# Heavy- and light-chain variants of an antibody Fv against a winged helix-turn-helix protein

The target was a winged helix-turn-helix domain-containing protein from Eubacteriales, possibly represented here by a single domain. Its site was an arginine-rich surface spanning helices, strands and loops.

Target sequence: MDSDNGKRLTPSEQALWDTLCDNRGKAVPRGQLLAVVGYPAGINTRTLDVHIQHLRRKMGQEARIETVFRIGYRLAV

Starting Fv: VH: EVQLVESGGGLVQPGGSLRLSCAASGFQFDDSHMNWVRQAPGKGLEWVGQIIYRDPSYTTHYAESVKGRFTISRDDSKNSLYLQMNSLKTEDTAVYYCARQAGQWNPMDYWGQGTTVTVSS VL: DIVMTQTPLSLSVTPGQPASISCKSSQSLVDSYGRTYLNWVLQKPGQSPQRLIYEVSNRDSGVPDRFSGSGSGTDFTLKISRVEAEDVGVYYCMQDSRTVTFGQGTKLEIK

The two are predicted to dock like this:
Amino acid sequence: MDSDNGKRLTPSEQALWDTLCDNRGKAVPRGQLLAVVGYPAGINTRTLDVHIQHLRRKMGQEARIETVFRIGYRLAV
Amino acid sequence: EVQLVESGGGLVQPGGSLRLSCAASGFQFDDSHMNWVRQAPGKGLEWVGQIIYRDPSYTTHYAESVKGRFTISRDDSKNSLYLQMNSLKTEDTAVYYCARQAGQWNPMDYWGQGTTVTVSS
Amino acid sequence: DIVMTQTPLSLSVTPGQPASISCKSSQSLVDSYGRTYLNWVLQKPGQSPQRLIYEVSNRDSGVPDRFSGSGSGTDFTLKISRVEAEDVGVYYCMQDSRTVTFGQGTKLEIK
């Protein structure tokens, strides 16, 4: 497990991280990210924002997870 | 517990300037989007603007009624949100609230107690 | 800007009776991914606003189940099945699709 910040990623956080890494530099839409964590596409929940908040905290400064407002999230190049 | 405390309100003449502050505690401020909402005496709520955390930068949006006159900024090292108000008009008289938006799909969920701005000659 | 129109602007209700507030938007609040950007905010007398319902029908934490939200597209409704004294205040619908706009507010009073 990644030792940055001294914390382990949950399965949902790991899936999100892997998806963001696979798409580095490109916005990943909300629906795709929700599907990755086990929610049907189109489900309207606050859960994704909470997962990203936790992921940002655990991965630290070098993990630049950008908000693409009203679209999704993107891992910077 | 989440706390938002606005300050800097007061009496100012038309054409004047005023800077409001909002001190935040009890949550991860640097992960949050922040909003200003105002309420004129005896009237309803009016959104003023927001500042979006995009990591590592910020984007701001404003209501048309204040665009070009008001500027939202933040200082994450001080857990503080600011509203710089220039060219004030009597219709800017209101209680100004800061409000937290914990994520881009999490509507404003926590509001401060407000600070009063009065614009009159 | 999207205009939000509430009706009625004032309600006077006997305790235990239902209340219903309508909110109409000047354009659809649904994005291309199916999310609807309609929320309800309550401001009790002398207090700051508080979120009541988000995303049409989801009650915020601590909101009693006598509150329910519904609607789609441009037409939305907040219902209180049995009004209690603690429900007095001003109810605002709010859209946050890009900018944020509020309805005019509906003042709920007890008869």

No binder described here was made or assayed; all structures and binding effects were predicted. Binder residues are labelled heavy or light and numbered sequentially along each chain, rather than by an antibody convention. Each mutant was compared with the template, the best design at that point.

1. Heavy Gln104 was swapped to Gly, and predicted affinity decreased sharply relative to the template. In CDR-H3, the glutamine had rested against target Thr67, Phe69 and Tyr73 and hydrogen-bonded to target Asp49, Arg70 and Gly72. The mutant could not be placed reliably, probably because glycine removed the side-chain contacts and loosened the loop.

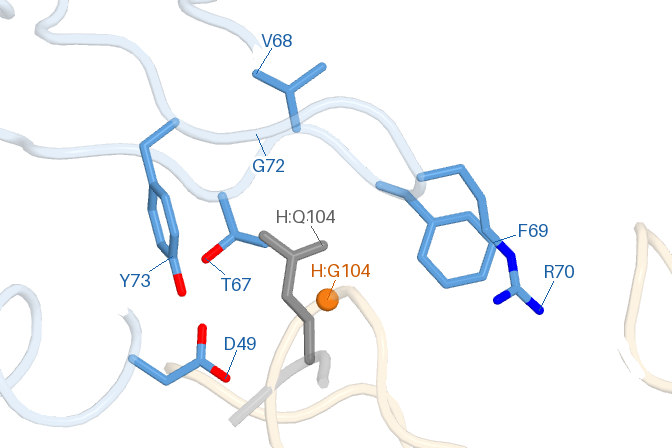
Heavy Gln104 to Gly, with the old side chain in gray, the new residue in orange and target residues, including Asp49, Phe69 and Arg70, in blue. The close-ups each come from a single predicted structure, whose polar contacts are dashed; the description keeps to bonds found in a majority of the models.

2. With heavy Trp105 to Phe introduced, computed affinity fell steeply. The tryptophan had packed against target Arg30, Asp49 and the stretch from Arg70 to Tyr73. No dependable binding mode emerged, suggesting that the smaller ring could not cover this broad patch.

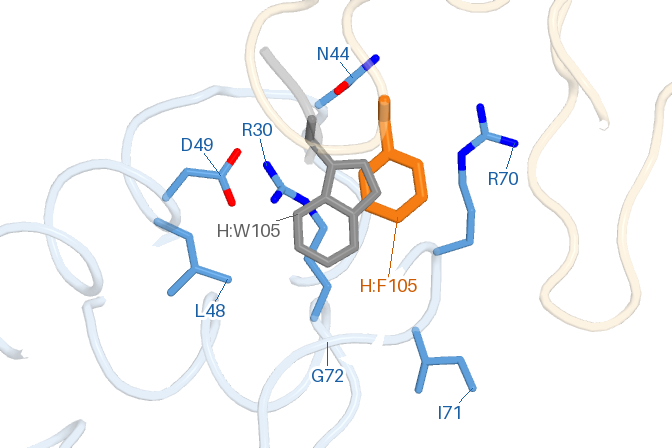
Heavy Trp105 to Phe, with target Arg30, Asp49, Arg70 and Ile71.

3. In silico, the affinity of the mutant combining heavy Asp31 to Leu and heavy Arg54 to Leu declined. Heavy Asp31 had touched target Gln53, while heavy Arg54 had shared a backbone hydrogen bond with target Thr67 and lain near the like-charged target Arg74. Any relief of that repulsion apparently did not compensate, but the pose was uncertain and neither swap was isolated.

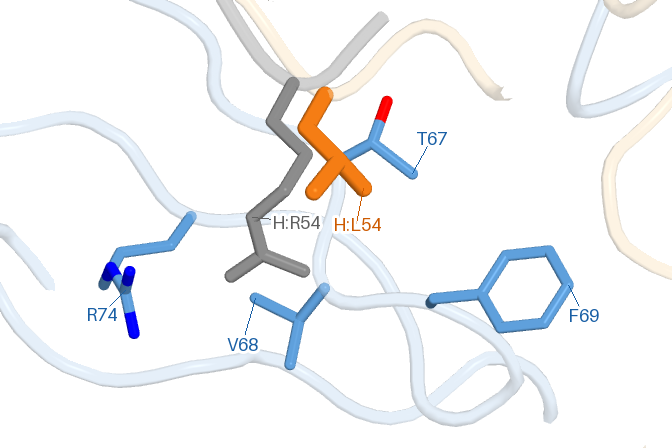
Heavy Arg54 to Leu, with target Thr67, Val68, Phe69 and Arg74.

4. With heavy Gly103 to Asp and heavy Gln104 to Gly, the binder was predicted to grip the target far worse. Heavy Gly103 had only grazed target Asp49, which might repel an aspartate. The mutant had no reliable pose, and losing the glutamine had already caused a large decline on its own.

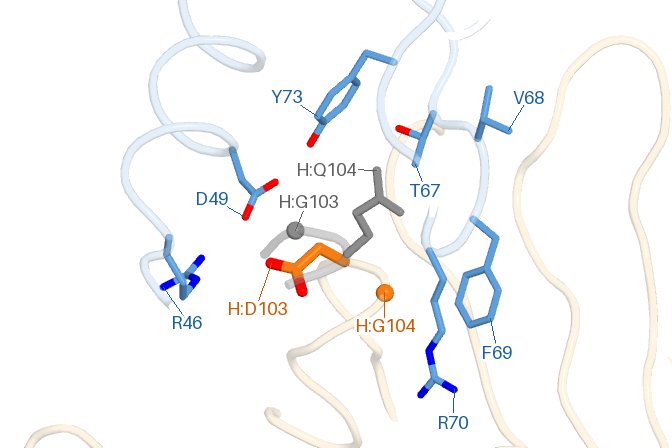
Heavy Gly103 to Asp and Gln104 to Gly, with target Arg46, Asp49 and Phe69.

5. If tested, heavy Asn106 to Glu would be expected to come out ahead of the template. Both side chains lay against target Arg46, so the gain plausibly came from placing a negative charge beside this helical arginine. Heavy Gln104 lost its packing on target Tyr73, heavy Trp105 its backbone bond to target Asp49, and light Tyr54 its contact with target Arg46. This mutant became the template.

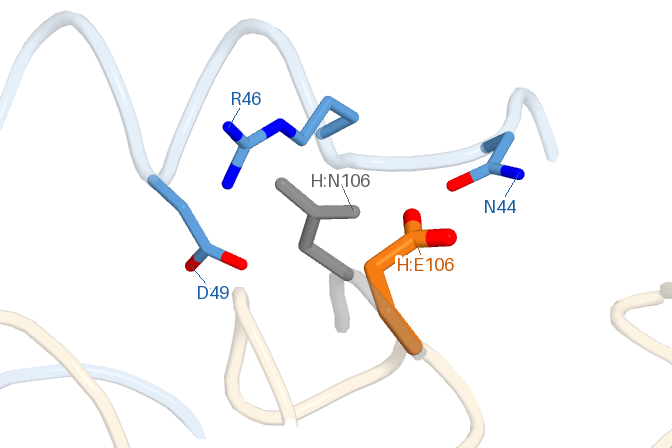
Heavy Asn106 to Glu, with target Asn44, Arg46 and Asp49.

6. Heavy Gln104 was swapped to Asn and light Asp31 to Tyr; modelled affinity decreased greatly. Light Asp31 had made no persistent contact, whereas the glutamine side chain had reached the backbone of target Arg70 and Gly72. Asparagine may have been too short to do so, although the paired swaps and unresolved pose left the cause open.

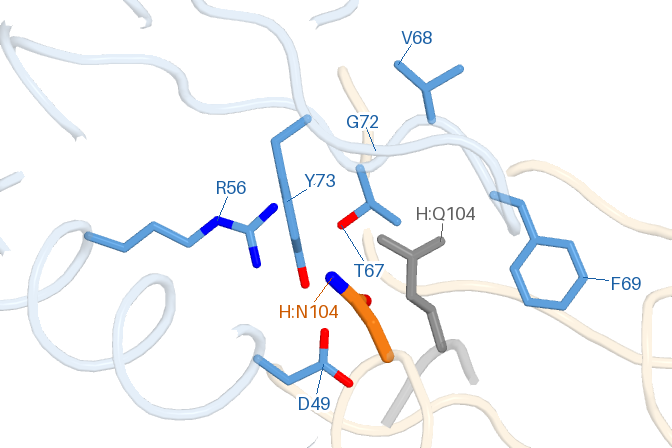
Heavy Gln104 to Asn, overlaid on the template's pose, with target Asp49, Thr67, Phe69 and Gly72.

7. With heavy Trp105 to Leu introduced, predicted affinity fell far below the template's. The indole's contacts had by then included target Leu48, and the leucine mutant found no convincing placement. Hydrophobicity alone seemed a poor substitute for a large, flat ring system.

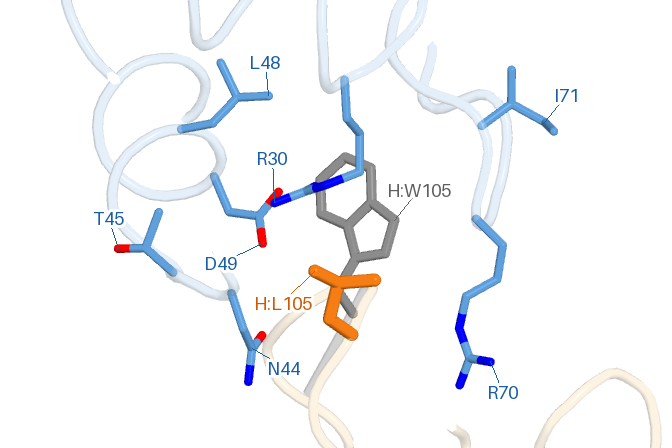
Heavy Trp105 to Leu, with target Arg30, Leu48, Asp49 and Arg70.

8. In silico, the affinity of the heavy Arg54 to Lys mutant declined sharply. The arginine's only steady contact had been a backbone hydrogen bond with target Thr67, yet the mutant could not be positioned with confidence. Since lysine retained both backbone and charge, the contacts did not explain the result.

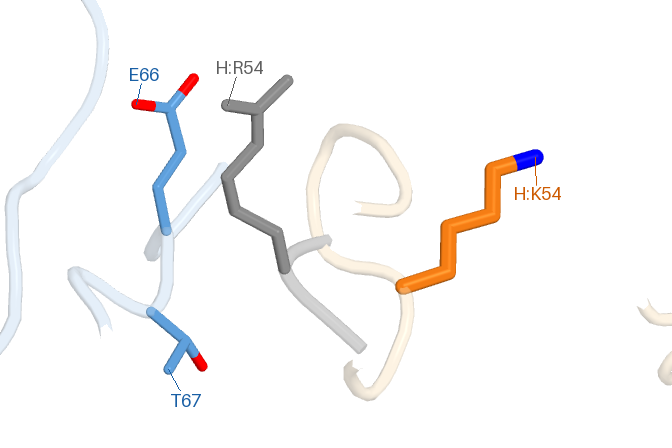
Heavy Arg54 to Lys, overlaid on the template's pose, with target Glu66 and Thr67.

9. With heavy Gln104 to Asp, the binder's predicted grip was much weaker. No trustworthy pose remained. Aspartate is shorter than glutamine and lacks its amide hydrogen-bond donor, so it probably could not sustain the bonds to the backbone of target Arg70 and Gly72.

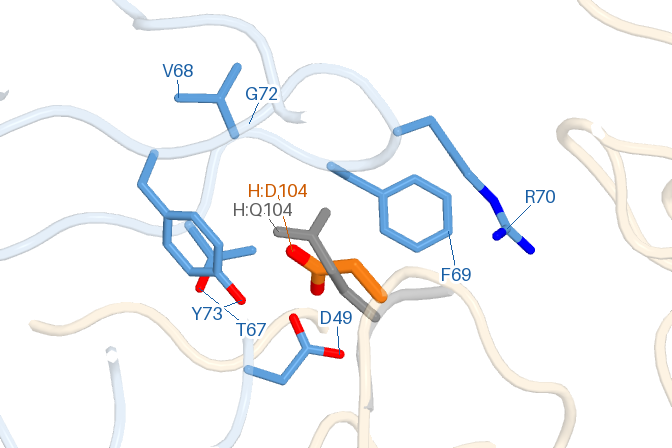
Heavy Gln104 to Asp, with target Asp49, Arg70 and Gly72.

10. Heavy Gln104 to Gly, now alongside heavy Glu106, was predicted to finish far behind the template. The binding mode was again undefined. The added glutamate apparently could not replace the glutamine's hydrogen bonds and its packing against target Thr67 and Phe69.

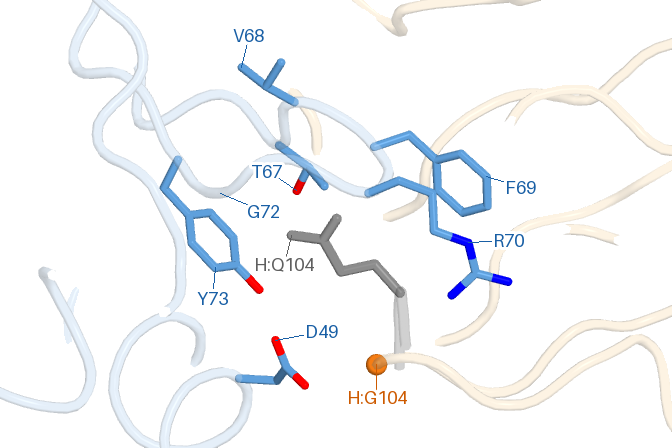
Heavy Gln104 to Gly, with target Thr67, Phe69, Arg70 and Gly72.

11. Heavy Asp31 was swapped to Arg and light Tyr33 to Asp; computed affinity decreased steeply. The original residues had respectively contacted target Gln53 and brushed target Pro29 and Gly42. An arginine facing a basic helix may have been unfavorable, as may the loss of the ring, but the swaps were not separated and the pose was unreliable.

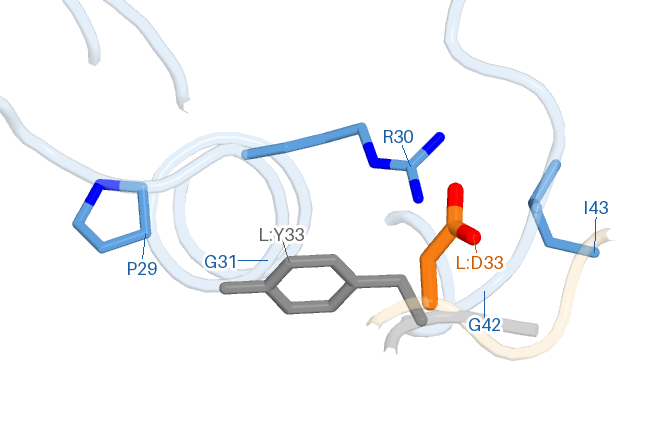
Light Tyr33 to Asp, overlaid on the template's pose, with target Pro29, Arg30 and Gly42.

12. With heavy Tyr53 to Glu and heavy Asp55 to Glu introduced, predicted affinity rose. In CDR-H2, heavy Glu53 formed a salt bridge with target Arg56, against which the tyrosine had only packed, and still hydrogen-bonded to target Thr67. Heavy residue 55 gave up its own bridge to that arginine and merely skimmed target Glu66 and Thr67. Heavy Arg54 lost its backbone bond and approached target Arg57. The relocated salt bridge may have helped, though neither swap could be credited alone. Both were carried forward.

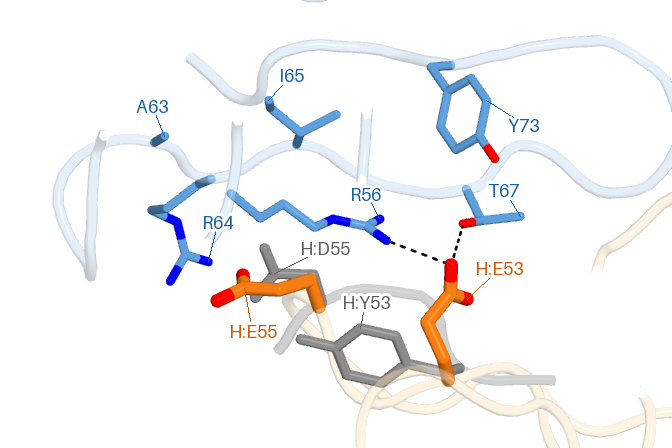
Heavy Tyr53 to Glu and Asp55 to Glu, with target Arg56, Arg64, Ile65 and Thr67.

13. In silico, the affinity of the mutant pairing heavy Ile52 to Leu with heavy Glu53 to Thr improved over the template. Leucine kept the contact with target Phe69 but not Thr67, and threonine surrendered the salt bridge, making only glancing contact with target Arg56 and Thr67. Meanwhile, heavy Glu55 settled against target Ile65 and Glu66, despite the latter's like charge, and heavy Arg54 no longer lay near target Arg57. The benefit may therefore have come from a rearranged loop. Both swaps entered the template.

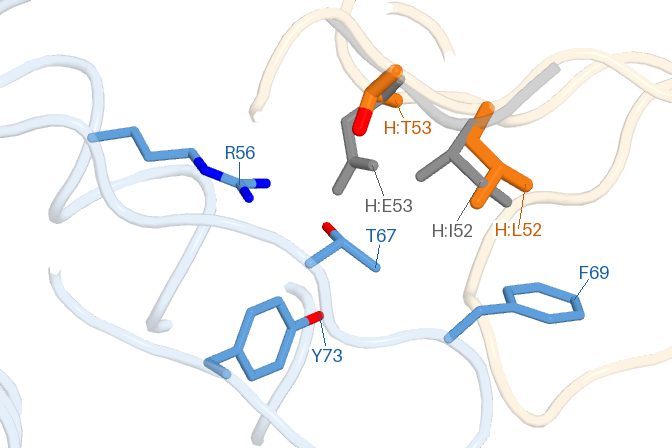
Heavy Ile52 to Leu and Glu53 to Thr, with target Arg56, Thr67 and Phe69.

14. With heavy Arg54 to Lys and heavy Asp109 to Glu, the binder was predicted to hold the target less well. Lysine lost the arginine's contact with target Gln61, and heavy Glu55 no longer packed against target Ile65 and Glu66. Heavy residue 109 had no lasting contact in either form. Together with mutant 8, this suggested lysine as the likelier cause.

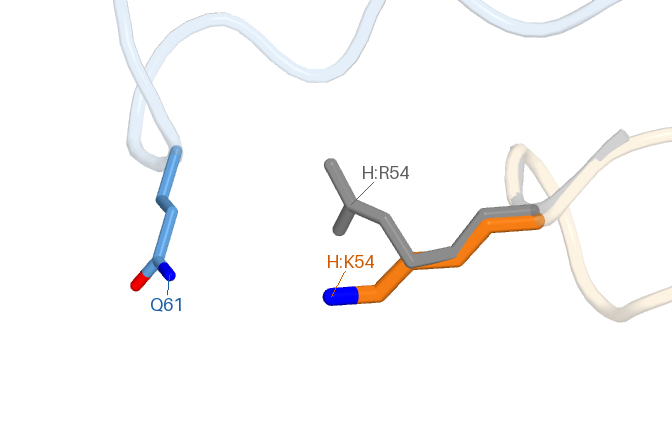
Heavy Arg54 to Lys, with target Gln61.

15. If tested, heavy Trp105 to Tyr with light Tyr33 to Trp would be expected to trail the template by a wide margin. Heavy Trp105 had spanned the patch around target Leu48 and Tyr73, and light Tyr33 had rested on target Pro29. The mutant's placement was uncertain. Earlier swaps implicated the loss of the heavy-chain indole, although the bulkier light-chain ring may have contributed.

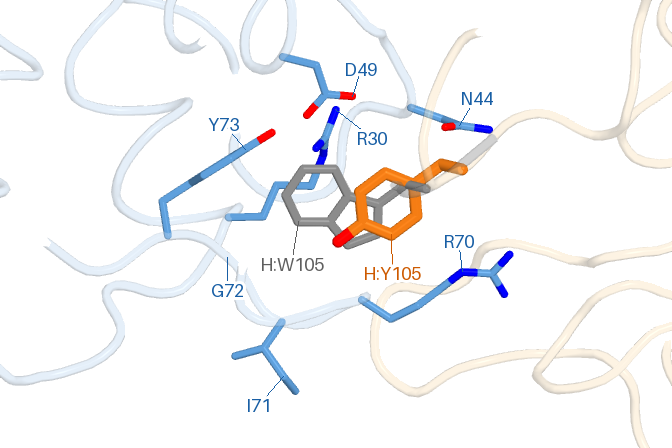
Heavy Trp105 to Tyr, with target Arg30, Asp49, Arg70 and Tyr73.

16. Heavy Asp30 was swapped to Ser, and predicted affinity decreased. This CDR-H1 aspartate had formed a salt bridge with target Arg57, whereas serine made no stable contact. The lost charge pair was the probable cause, and the template was retained.

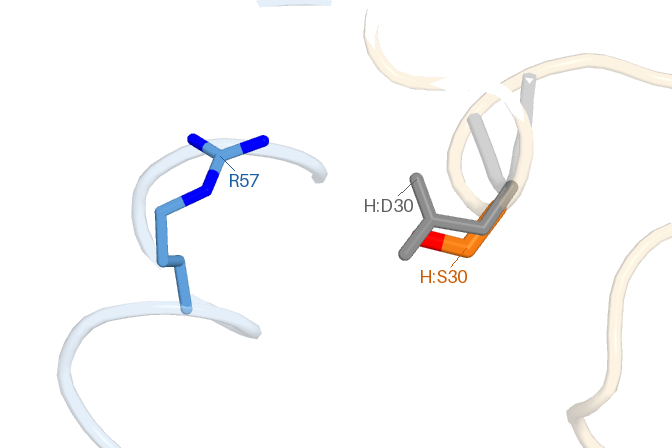
Heavy Asp30 to Ser, with target Arg57.

The best design overall was mutant 13, which had a confidently modelled interface and was predicted to bind far better than the starting Fv. It carried heavy Ile52 to Leu, Tyr53 to Thr, Asp55 to Glu and Asn106 to Glu.

Final Fv: VH: EVQLVESGGGLVQPGGSLRLSCAASGFQFDDSHMNWVRQAPGKGLEWVGQILTREPSYTTHYAESVKGRFTISRDDSKNSLYLQMNSLKTEDTAVYYCARQAGQWEPMDYWGQGTTVTVSS VL: DIVMTQTPLSLSVTPGQPASISCKSSQSLVDSYGRTYLNWVLQKPGQSPQRLIYEVSNRDSGVPDRFSGSGSGTDFTLKISRVEAEDVGVYYCMQDSRTVTFGQGTKLEIK

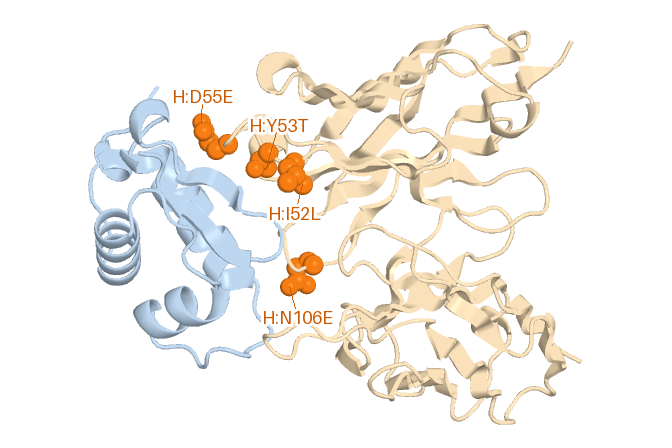
The whole final complex, with the target in pale blue, the binder in pale orange and side chains differing from the start as orange spheres.

The predictions favored an interface built around CDR-H3, with a long neutral amide at heavy 104 to reach the backbone of target Arg70 and Gly72, and tryptophan at heavy 105 for broad packing. Around this core they favored acids facing target arginines: heavy Glu106 at target Arg46, and heavy Asp30 and Asp31 at target Arg57. Light Asp96 likewise paired with target Arg70, though it was never varied. In CDR-H2, the preferred combination was heavy Leu52 against target Phe69, with heavy Thr53, Arg54 and Glu55, even at the cost of a salt bridge. The predictions argued against shortening heavy Gln104, placing a smaller ring or aliphatic group at heavy 105, exchanging heavy Arg54 for lysine, or removing the charge of heavy Asp30.